The surface to be covered on FlbT, a flagellum biosynthesis repressor from Sphingomonadales, is built mainly from helices. It offers a broad nonpolar patch made of Y74, M81, M85, L95, A98, L102 and M105, bordered by the acidic D82 and D86 and the basic R92 and R94.

Target sequence: MAFKLSLDPGEKFAVNGAVIVNGDKHAVLTVDNQAGVLRDSDVIREDEARTPATRLYFVCMLSYLDADAADSHYPRFSEHMDAFMDVVENPRVRLICAQVSLAMMNREYYRALTGCRELIAYETLILGDINAELRLQSRA

The starting design is a minibinder of 67 residues: NKEISKEALKKFYKIFLKVDPKESDEKYEKLKKIVENSDKMSKEEEVKKFEEVLNEFIEMVDKLEAQ

A model of the two together, with the target as the first chain:
């Protein structure tokens, strides 16, 4: 499967475990075969994965970027999924967790990442609500 | 293969218990039978059967939210 990747100056992308930084000019690359490719905006570093949902995303990202090693990441995926589900009560969010788990089981790693973005969005919303409540309490 | 299937079973069961404990046992037993027979089916077939159970669970949640 071939696709084109358009890159702004300085834009980064990851492919098969390598991180590539575009130079100082706009570039268009063709990826001629099947490969795990993510734009910089979709890549996180391990030290940025500080919440259950972002840790889950990070492990799924490793599996996507290096599918040959994906089975070696599965124990970490399982551990992080347990941690996320321990703090989530919302039935719809738990259904997303099931969809991510099914995607990982079927080696559909990009679909798993899409589900993880939804989990992160939920988590961000919850953290925003908690922070707002704490600020209201501190004004008392 | 089968270790991954067993872990997926555990995740689905944990999900079912938190959403509807009363309905969880039926869904779990369906998935458990799928995992017990995983050696006799392709990975694609196993995943399809898990997906069928997930769809039943989605419909259950839809009914609960409509109440």
């Amino acid at each position: 499967m071939a696709f084109k990747l358009s890159l702004d100056p300085g834009e980064k992308f990851a492919v098969n475990g390598a991180v590539i930084v575009n130079g100082d000019k706009h570039a268009v690359l063709t990826v001629d075969n099947q490969a795990g490719v993510l734009r910089d905006s979709d890549v996180i570093r391990e030290d940025e994965a500080r919440t259950p949902a972002t840790r889950l995303y990070f492990v799924c990202m490793l599996s996507y970027l290096d599918a040959d090693a994906a089975d070696s990441h599965y124990p970490r995926f399982s551990e992080h999924m347990d941690a996320f589900m321990d703090v989530v009560e919302n039935p719809r969010v738990r259904l997303i967790c099931a969809q991510v788990s099914l995607a990982m089981m079927n080696r559909e790693y990009y679909r798993a990442l899409t589900g993880c973005r939804e989990l992160i969005a939920y988590e961000t919303l919850i953290l925003g609500d908690i922070n707002a409540e704490l600020r209201l309490q501190s004004r008392a | 293969n089968k270790e991954i299937s067993k872990e997926a079973l555990k995740k689905f069961y944990k999900i079912f218990l938190k959403v509807d404990p009363k309905e969880s046992d039926e869904k779990y037993e369906k998935l458990k039978k799928i995992v017990e027979n995983s050696d006799k089916m392709s990975k694609e077939e196993e995943v399809k059967k898990f997906e069928e159970v997930l769809n039943e669970f989605i419909e259950m949640v839809d009914k609960l939210e409509a109440q």

All structures and binding changes here are computational predictions, not laboratory observations. Every target residue we discuss is numbered above 70, so lower numbers always belong to the binder.

At the start, the binder's helix 1 places K11 and K14 by the target's acids and I15 against M85 and A98. Helix 3 runs from M105 past L95 to R92, while helix 2 makes no steady contact. Each variant is made from, and compared with, the best design so far, which we call the baseline.

The first variant combines F16M and V19L in helix 1. F16 has no lasting contact with the target, and V19 rests on P91. In the model, the pair appears to impair binding. No reliable bound arrangement emerges, so we cannot inspect new contacts or say which replacement is responsible.

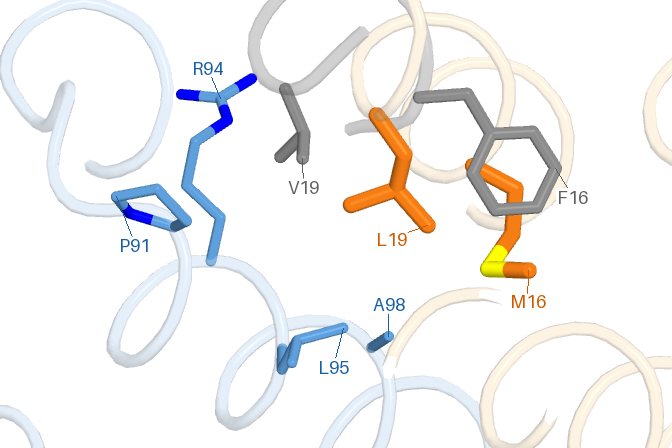
V19L and F16M laid onto the earlier pose near P91, R94, L95 and A98, with old side chains gray, new ones orange and target residues blue. Dashes in these pictures mark polar contacts in a single prediction; the discussion ignores those that don't recur across predictions.

Now pair V19L, at the P91 contact, with A8N, where alanine only grazes Y74 and M105. The prediction for this pair on the target: probable impairment. The placement of the binder is uncertain. V19L is common to both variants, but neither isolates it.

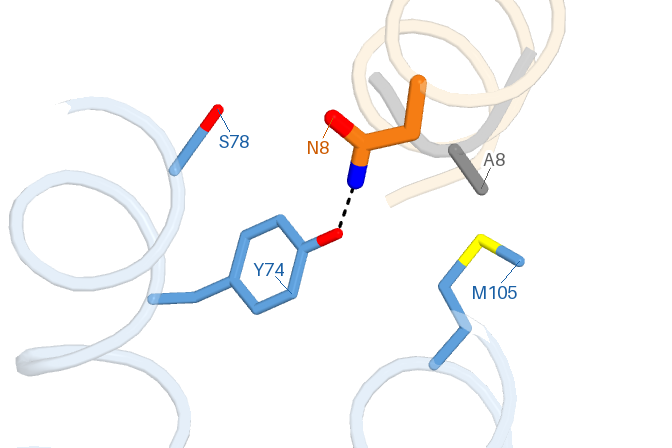
A8N with target Y74, S78 and M105.

I4P changes a loop residue lying against Y74, and D62N changes a helix 3 residue that forms a salt bridge with R92. Their computed effect on binding, judged against the baseline, is a large reduction. There is no trustworthy pose to read. Proline restricts the backbone and asparagine removes a charge, and either could be costly.

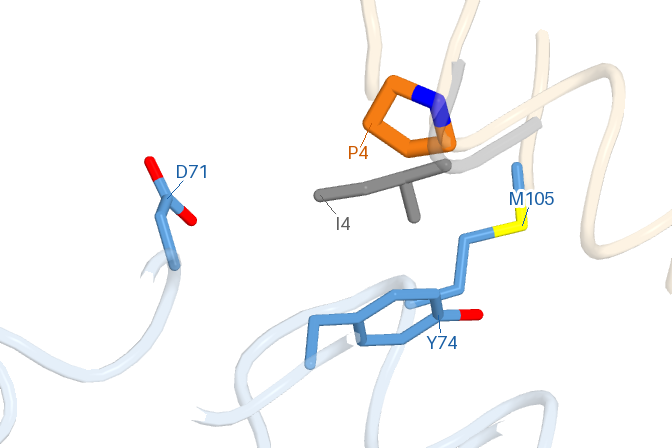
I4P with target D71, Y74 and M105.

Consider F12A with K14Q. F12 touches A98, while K14 lies along M85, pairs with D86 and hydrogen bonds to D82 and R94. This variant's predicted engagement with the target likely fades. Its contacts are unresolved, though losing both an aromatic ring and a positive charge is a plausible cause.

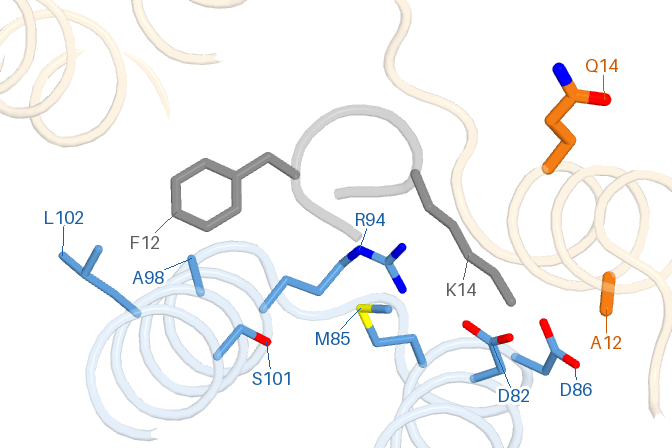
F12A and K14Q laid onto the earlier pose, with target D82, M85, D86, R94 and A98.

I4F and V61Y put aromatic rings at opposite ends of the binder, where I4 meets Y74 and V61 meets R92 and L95. If both are engineered in, the target is expected to find the binder a much looser partner. The model cannot place it with confidence. Perhaps one or both rings are too bulky for these sites.

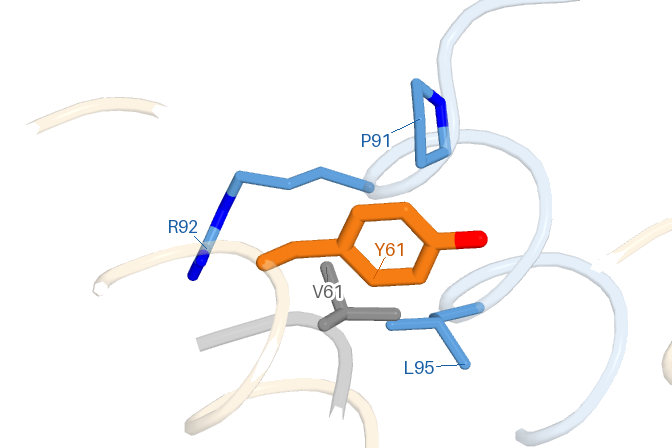
V61Y with target P91, R92 and L95.

I4F, at the Y74 contact, next comes with E46D, which shortens a helix 3 side chain resting on M105. The combination appears to impair predicted binding severely, and no dependable pose results. Suspicion falls on the shared phenylalanine, although it has not been tested alone.

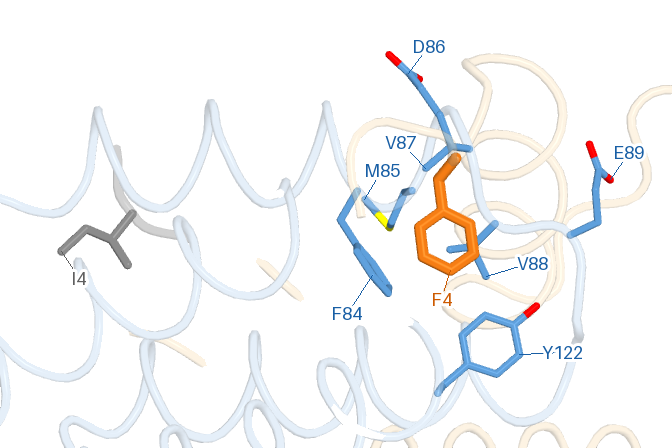
I4F laid onto the earlier pose, with target F84, M85, D86, E89 and Y122.

Take K11R with S38G. K11 hydrogen bonds to S78, pairs with D82 and lies across M81 and M85, whereas S38 in helix 2 has no stable target contact. The modelled verdict on the target: probable impairment. The contacts cannot be read, but glycine tends to destabilize helices, so a cost could arise away from the interface.

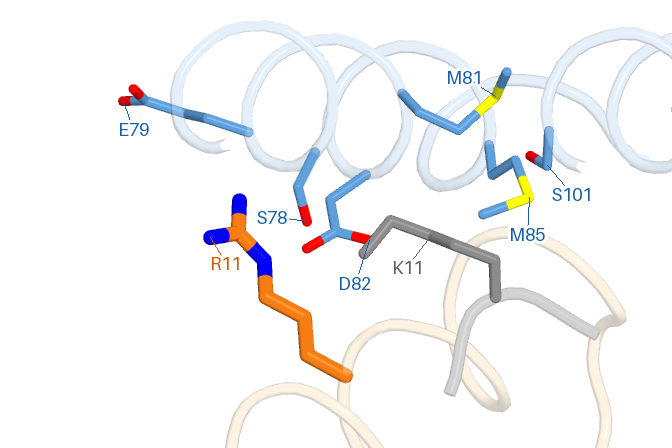
K11R laid onto the earlier pose, with target S78, M81, D82 and M85.

I15M and F50A alter both contacting helices. I15 nestles among M85, R94, C97 and A98, and F50 leans on M105. Relative to the baseline, the predicted effect on binding is a large reduction, with no settled pose. A more flexible chain at 15 and a missing ring at 50 may leave the nonpolar patch poorly covered.

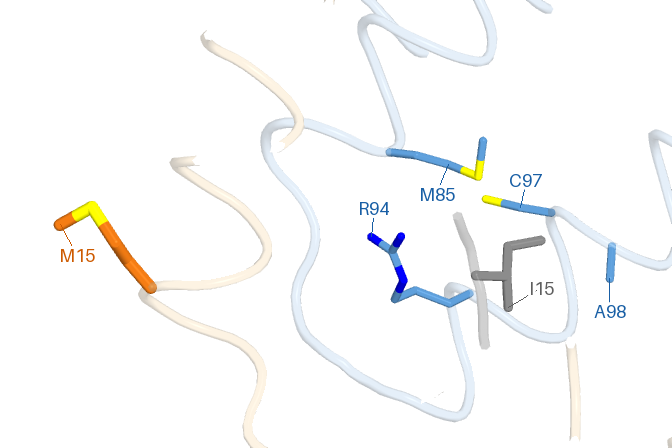
I15M laid onto the earlier pose, with target M85, R94, C97 and A98.

The baseline is still the starting design when K11R is made alone, replacing the lysine that reaches S78, M81, D82 and M85. This variant's modelled engagement likely intensifies, and it becomes the baseline. Arginine keeps the S78 hydrogen bond, the D82 salt bridge and the methionine contacts. Elsewhere, F12 and F50 gain L102, while K14 loses M85 and D86, and I15 loses C97. Arginine's broad charged tip may span S78 and D82 more comfortably. The result also points to S38G as the liability in the earlier pair.

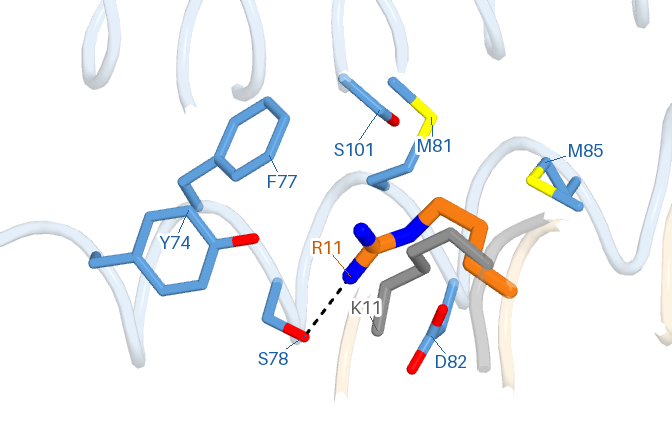
K11R with target S78, M81, D82 and M85.

A8N and V19L now return with R11 in place. In this baseline, A8 only brushes M105 and V19 only brushes P91. With both replacements built in, the target is predicted to find the binder a tighter partner, so both are carried forward. N8 hydrogen bonds to Y74 and touches M105, and L19 settles onto P91, although F57 loses L95. The longer side chains plausibly close small gaps. Notice that this same pair was unfavorable with K11: the value of a replacement depends on its background.

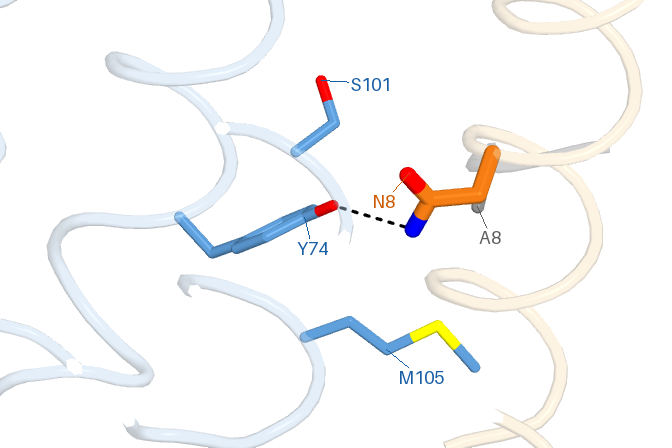
A8N with target Y74, S101 and M105.

V47A trims a helix 3 valine that sits against M105 and N106. It appears to impair computed binding greatly. No convincing pose remains, but here a single replacement is responsible. Alanine favors helices, so the likelier problem is the loss of valine's nonpolar bulk.

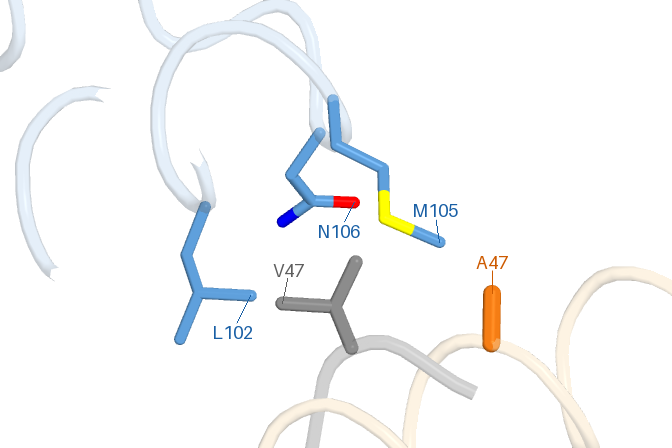
V47A laid onto the earlier pose, with target L102, M105 and N106.

R11S comes with E44Q. R11 engages S78, D82 and the neighboring methionines, while E44 hardly reaches N106. The forecast for this pair on the target: probable impairment, and a large one. S11 makes only glancing contact with M81, D82 and S101, and Q44 has no steady partner. Serine is short and uncharged, so the loss of arginine's interactions is the likelier explanation.

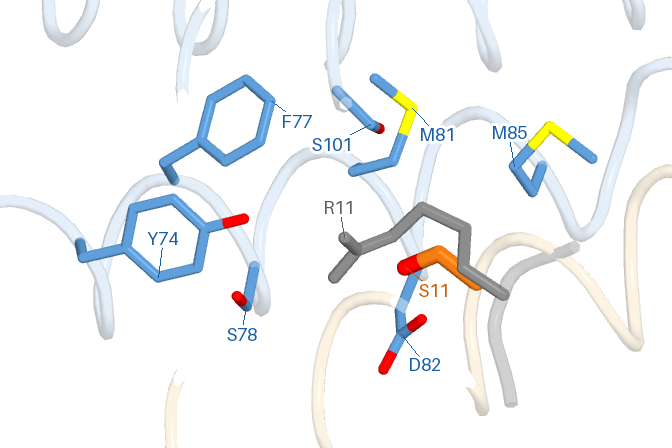
R11S with target S78, M81, D82, M85 and S101.

K14R exchanges one positive side chain for another, at a lysine that in the current baseline again pairs with D86. Its predicted effect on binding, judged against that baseline, is a large reduction. The pose is too uncertain for contacts to explain why. An exchange that suits position 11 evidently need not suit a site one helical turn away.

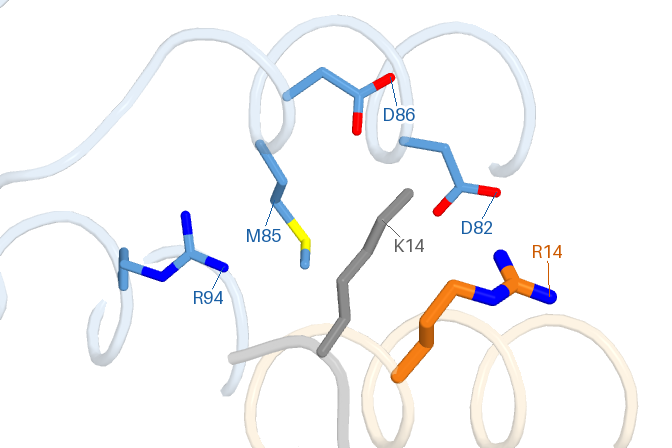
K14R laid onto the earlier pose, with target D82, M85, D86 and R94.

N1Q and D20F both change loop residues that have no persistent contact with the target. The variant's computed engagement likely intensifies, and it becomes the baseline. Q1 just skims R107 and F20 still has no steady contact, but the whole binder shifts. The K2 backbone now hydrogen bonds to R107, and S5 to D71. E7 is no longer close to the like charge of D82, while N8 gives up its Y74 hydrogen bond and M105 contact. The benefit seems indirect, and we cannot assign it to either replacement.

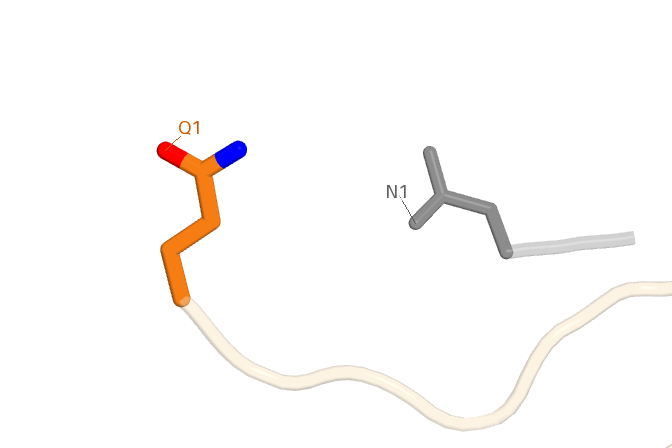
N1Q with the old binder laid onto the new pose and no target residue near enough to draw.

F12M replaces a ring that now sits among Y74, S101, L102 and M105. If it is engineered in, the target is expected to find the binder a far looser partner. M12 keeps Y74, S101 and M105 and reaches F77, but misses L102. Other contacts rearrange, with L9 leaving M105 and F16 moving onto it. A flexible chain probably fills this hollow less well than a flat, rigid ring.

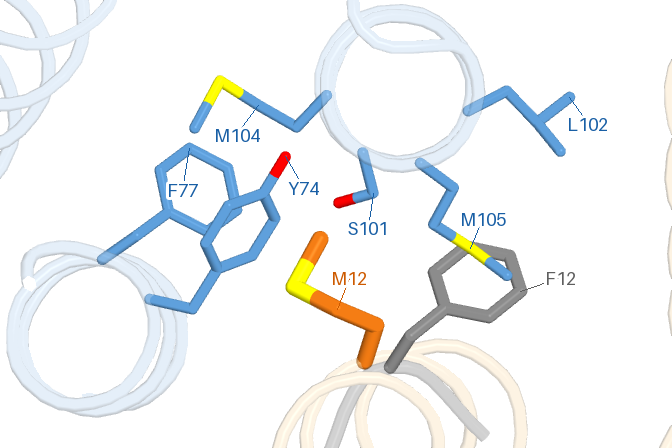
F12M with target Y74, F77, S101, L102 and M105.

Next come I4L and F16V. I4 lies against Y74 and M105, and F16 now rests on A98. Together they appear to impair modelled binding sharply. L4 retains only M105, V16 has no steady target contact, and E51 takes over from F50 at L102. Altered branching at 4 and shorter reach at 16 could each loosen the packing.

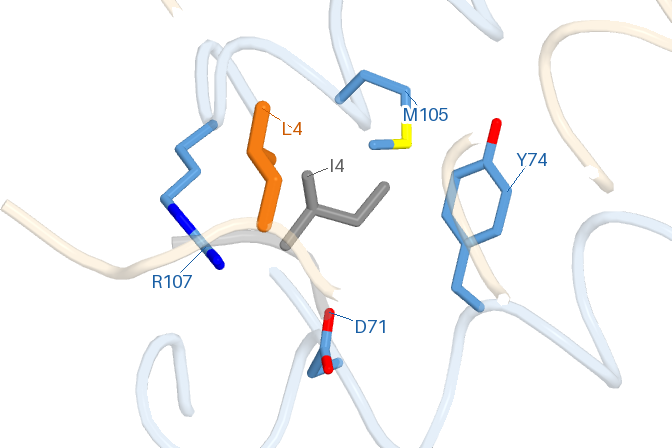
I4L with target D71, Y74, M105 and R107.

F16M, at the A98 contact, is combined with K33E, a charge reversal in helix 2 away from the interface. The prediction for these two on the target: probable impairment, by a wide margin. M16 scarcely reaches A98, and E33 stays off the target. I4 loses Y74 and S5 loses its hydrogen bonds to D71, despite new contacts for I15, K18 and E51. Loosening of the N-terminal loop may account for the result, though its link to either replacement is unclear.

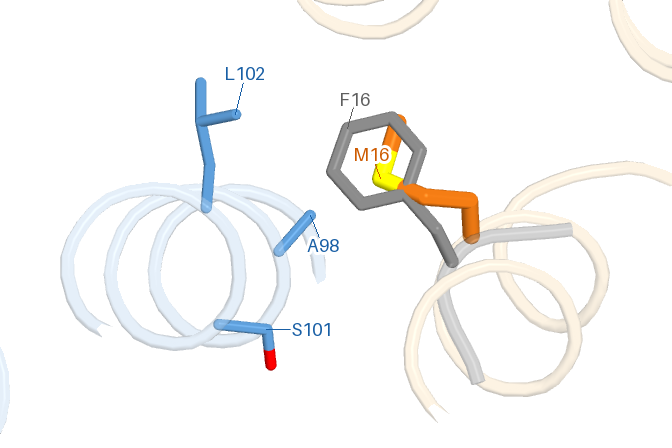
F16M with target A98, S101 and L102.

K18Y comes with P21G. K18 forms salt bridges with D82 and D86 and a backbone hydrogen bond to R94, while P21 sits in a loop off the target. This variant's predicted engagement likely fades a great deal. Neither new residue holds a target contact, and I15 loses D82, although V61 gains L95. Removing the charge that faces the acids is a likely cause, and glycine may also slacken the loop.

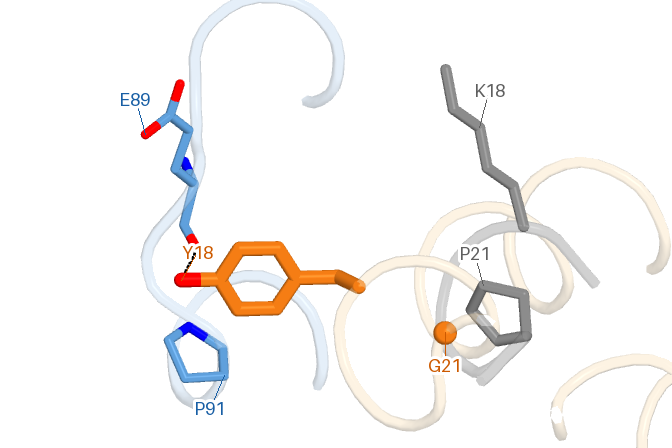
K18Y and P21G with the old binder laid onto the new pose, showing target E89 and P91.

Now combine F16M with I58D. F16 touches A98, and I58 in helix 3 touches L95. The computed effect on binding, judged against the baseline, is an improvement, and both are kept. M16 holds A98, while D58 stays against L95 and adds a salt bridge to R92. V47 also gains L102, and F57 gains P91. The new charge pair is an attractive explanation, especially since the other F16M variants fared poorly, but I58D is never tested alone.

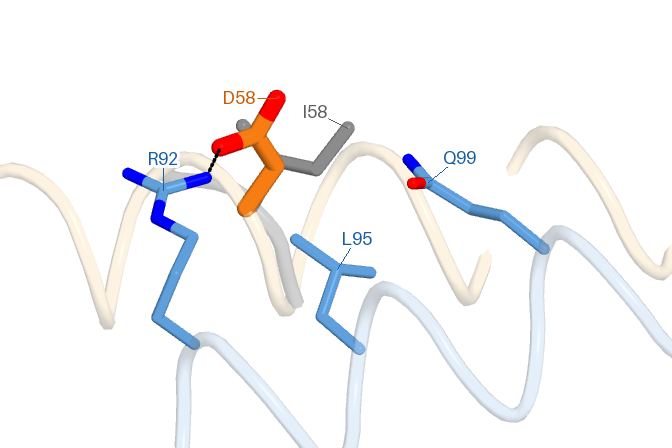
I58D with target R92, L95 and Q99.

This last variant is the best design overall. It carries N1Q, A8N, K11R, F16M, V19L, D20F and I58D, and it is predicted to bind far better than the starting design, through a confidently modelled interface.

Final sequence: QKEISKENLKRFYKIMLKLFPKESDEKYEKLKKIVENSDKMSKEEEVKKFEEVLNEFDEMVDKLEAQ

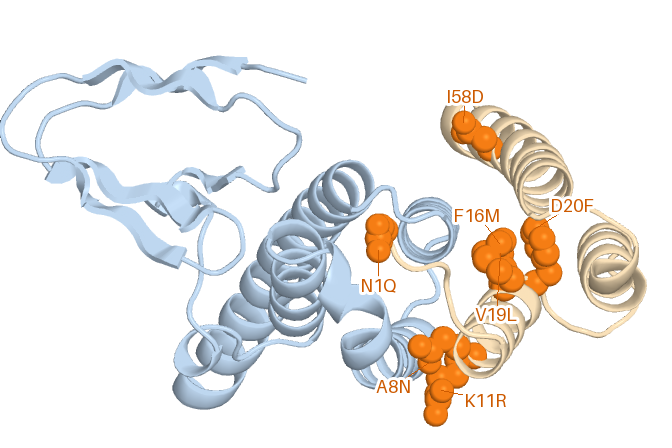
The final complex, with the target pale blue, the binder pale orange and side chains that differ from the start as orange spheres.

What, then, does FlbT want from a binder? The predictions favor a closely fitted nonpolar center. The clearest evidence is for an aromatic ring at binder position 12, against Y74, L102 and M105, and for valine's bulk at 47, against L102, M105 and N106. I4, I15, M16, L19, F50, L54, F57 and V61 complete the covering, although their individual contributions are not isolated.

Around that center, the predictions favor complementary polar groups. Arginine is preferred at 11, where it finally lies along Y74, P75 and S78. Lysine at 18 faces the target's D82 and D86, acids at 58, 62 and 65 gather around R92, and the small polar S5 and N8 hydrogen bond to D71.

The predictions argue against methionine at 12, alanine at 47 and arginine at 14. With less certainty, because the replacements came in pairs, they also disfavor changing I4, shrinking F50, enlarging V61, removing the charge at 11, 18 or 62, and putting glycine in helix 2. These preferences depend on the surrounding sequence and pose, so a replacement rejected on one baseline can be worth revisiting on another.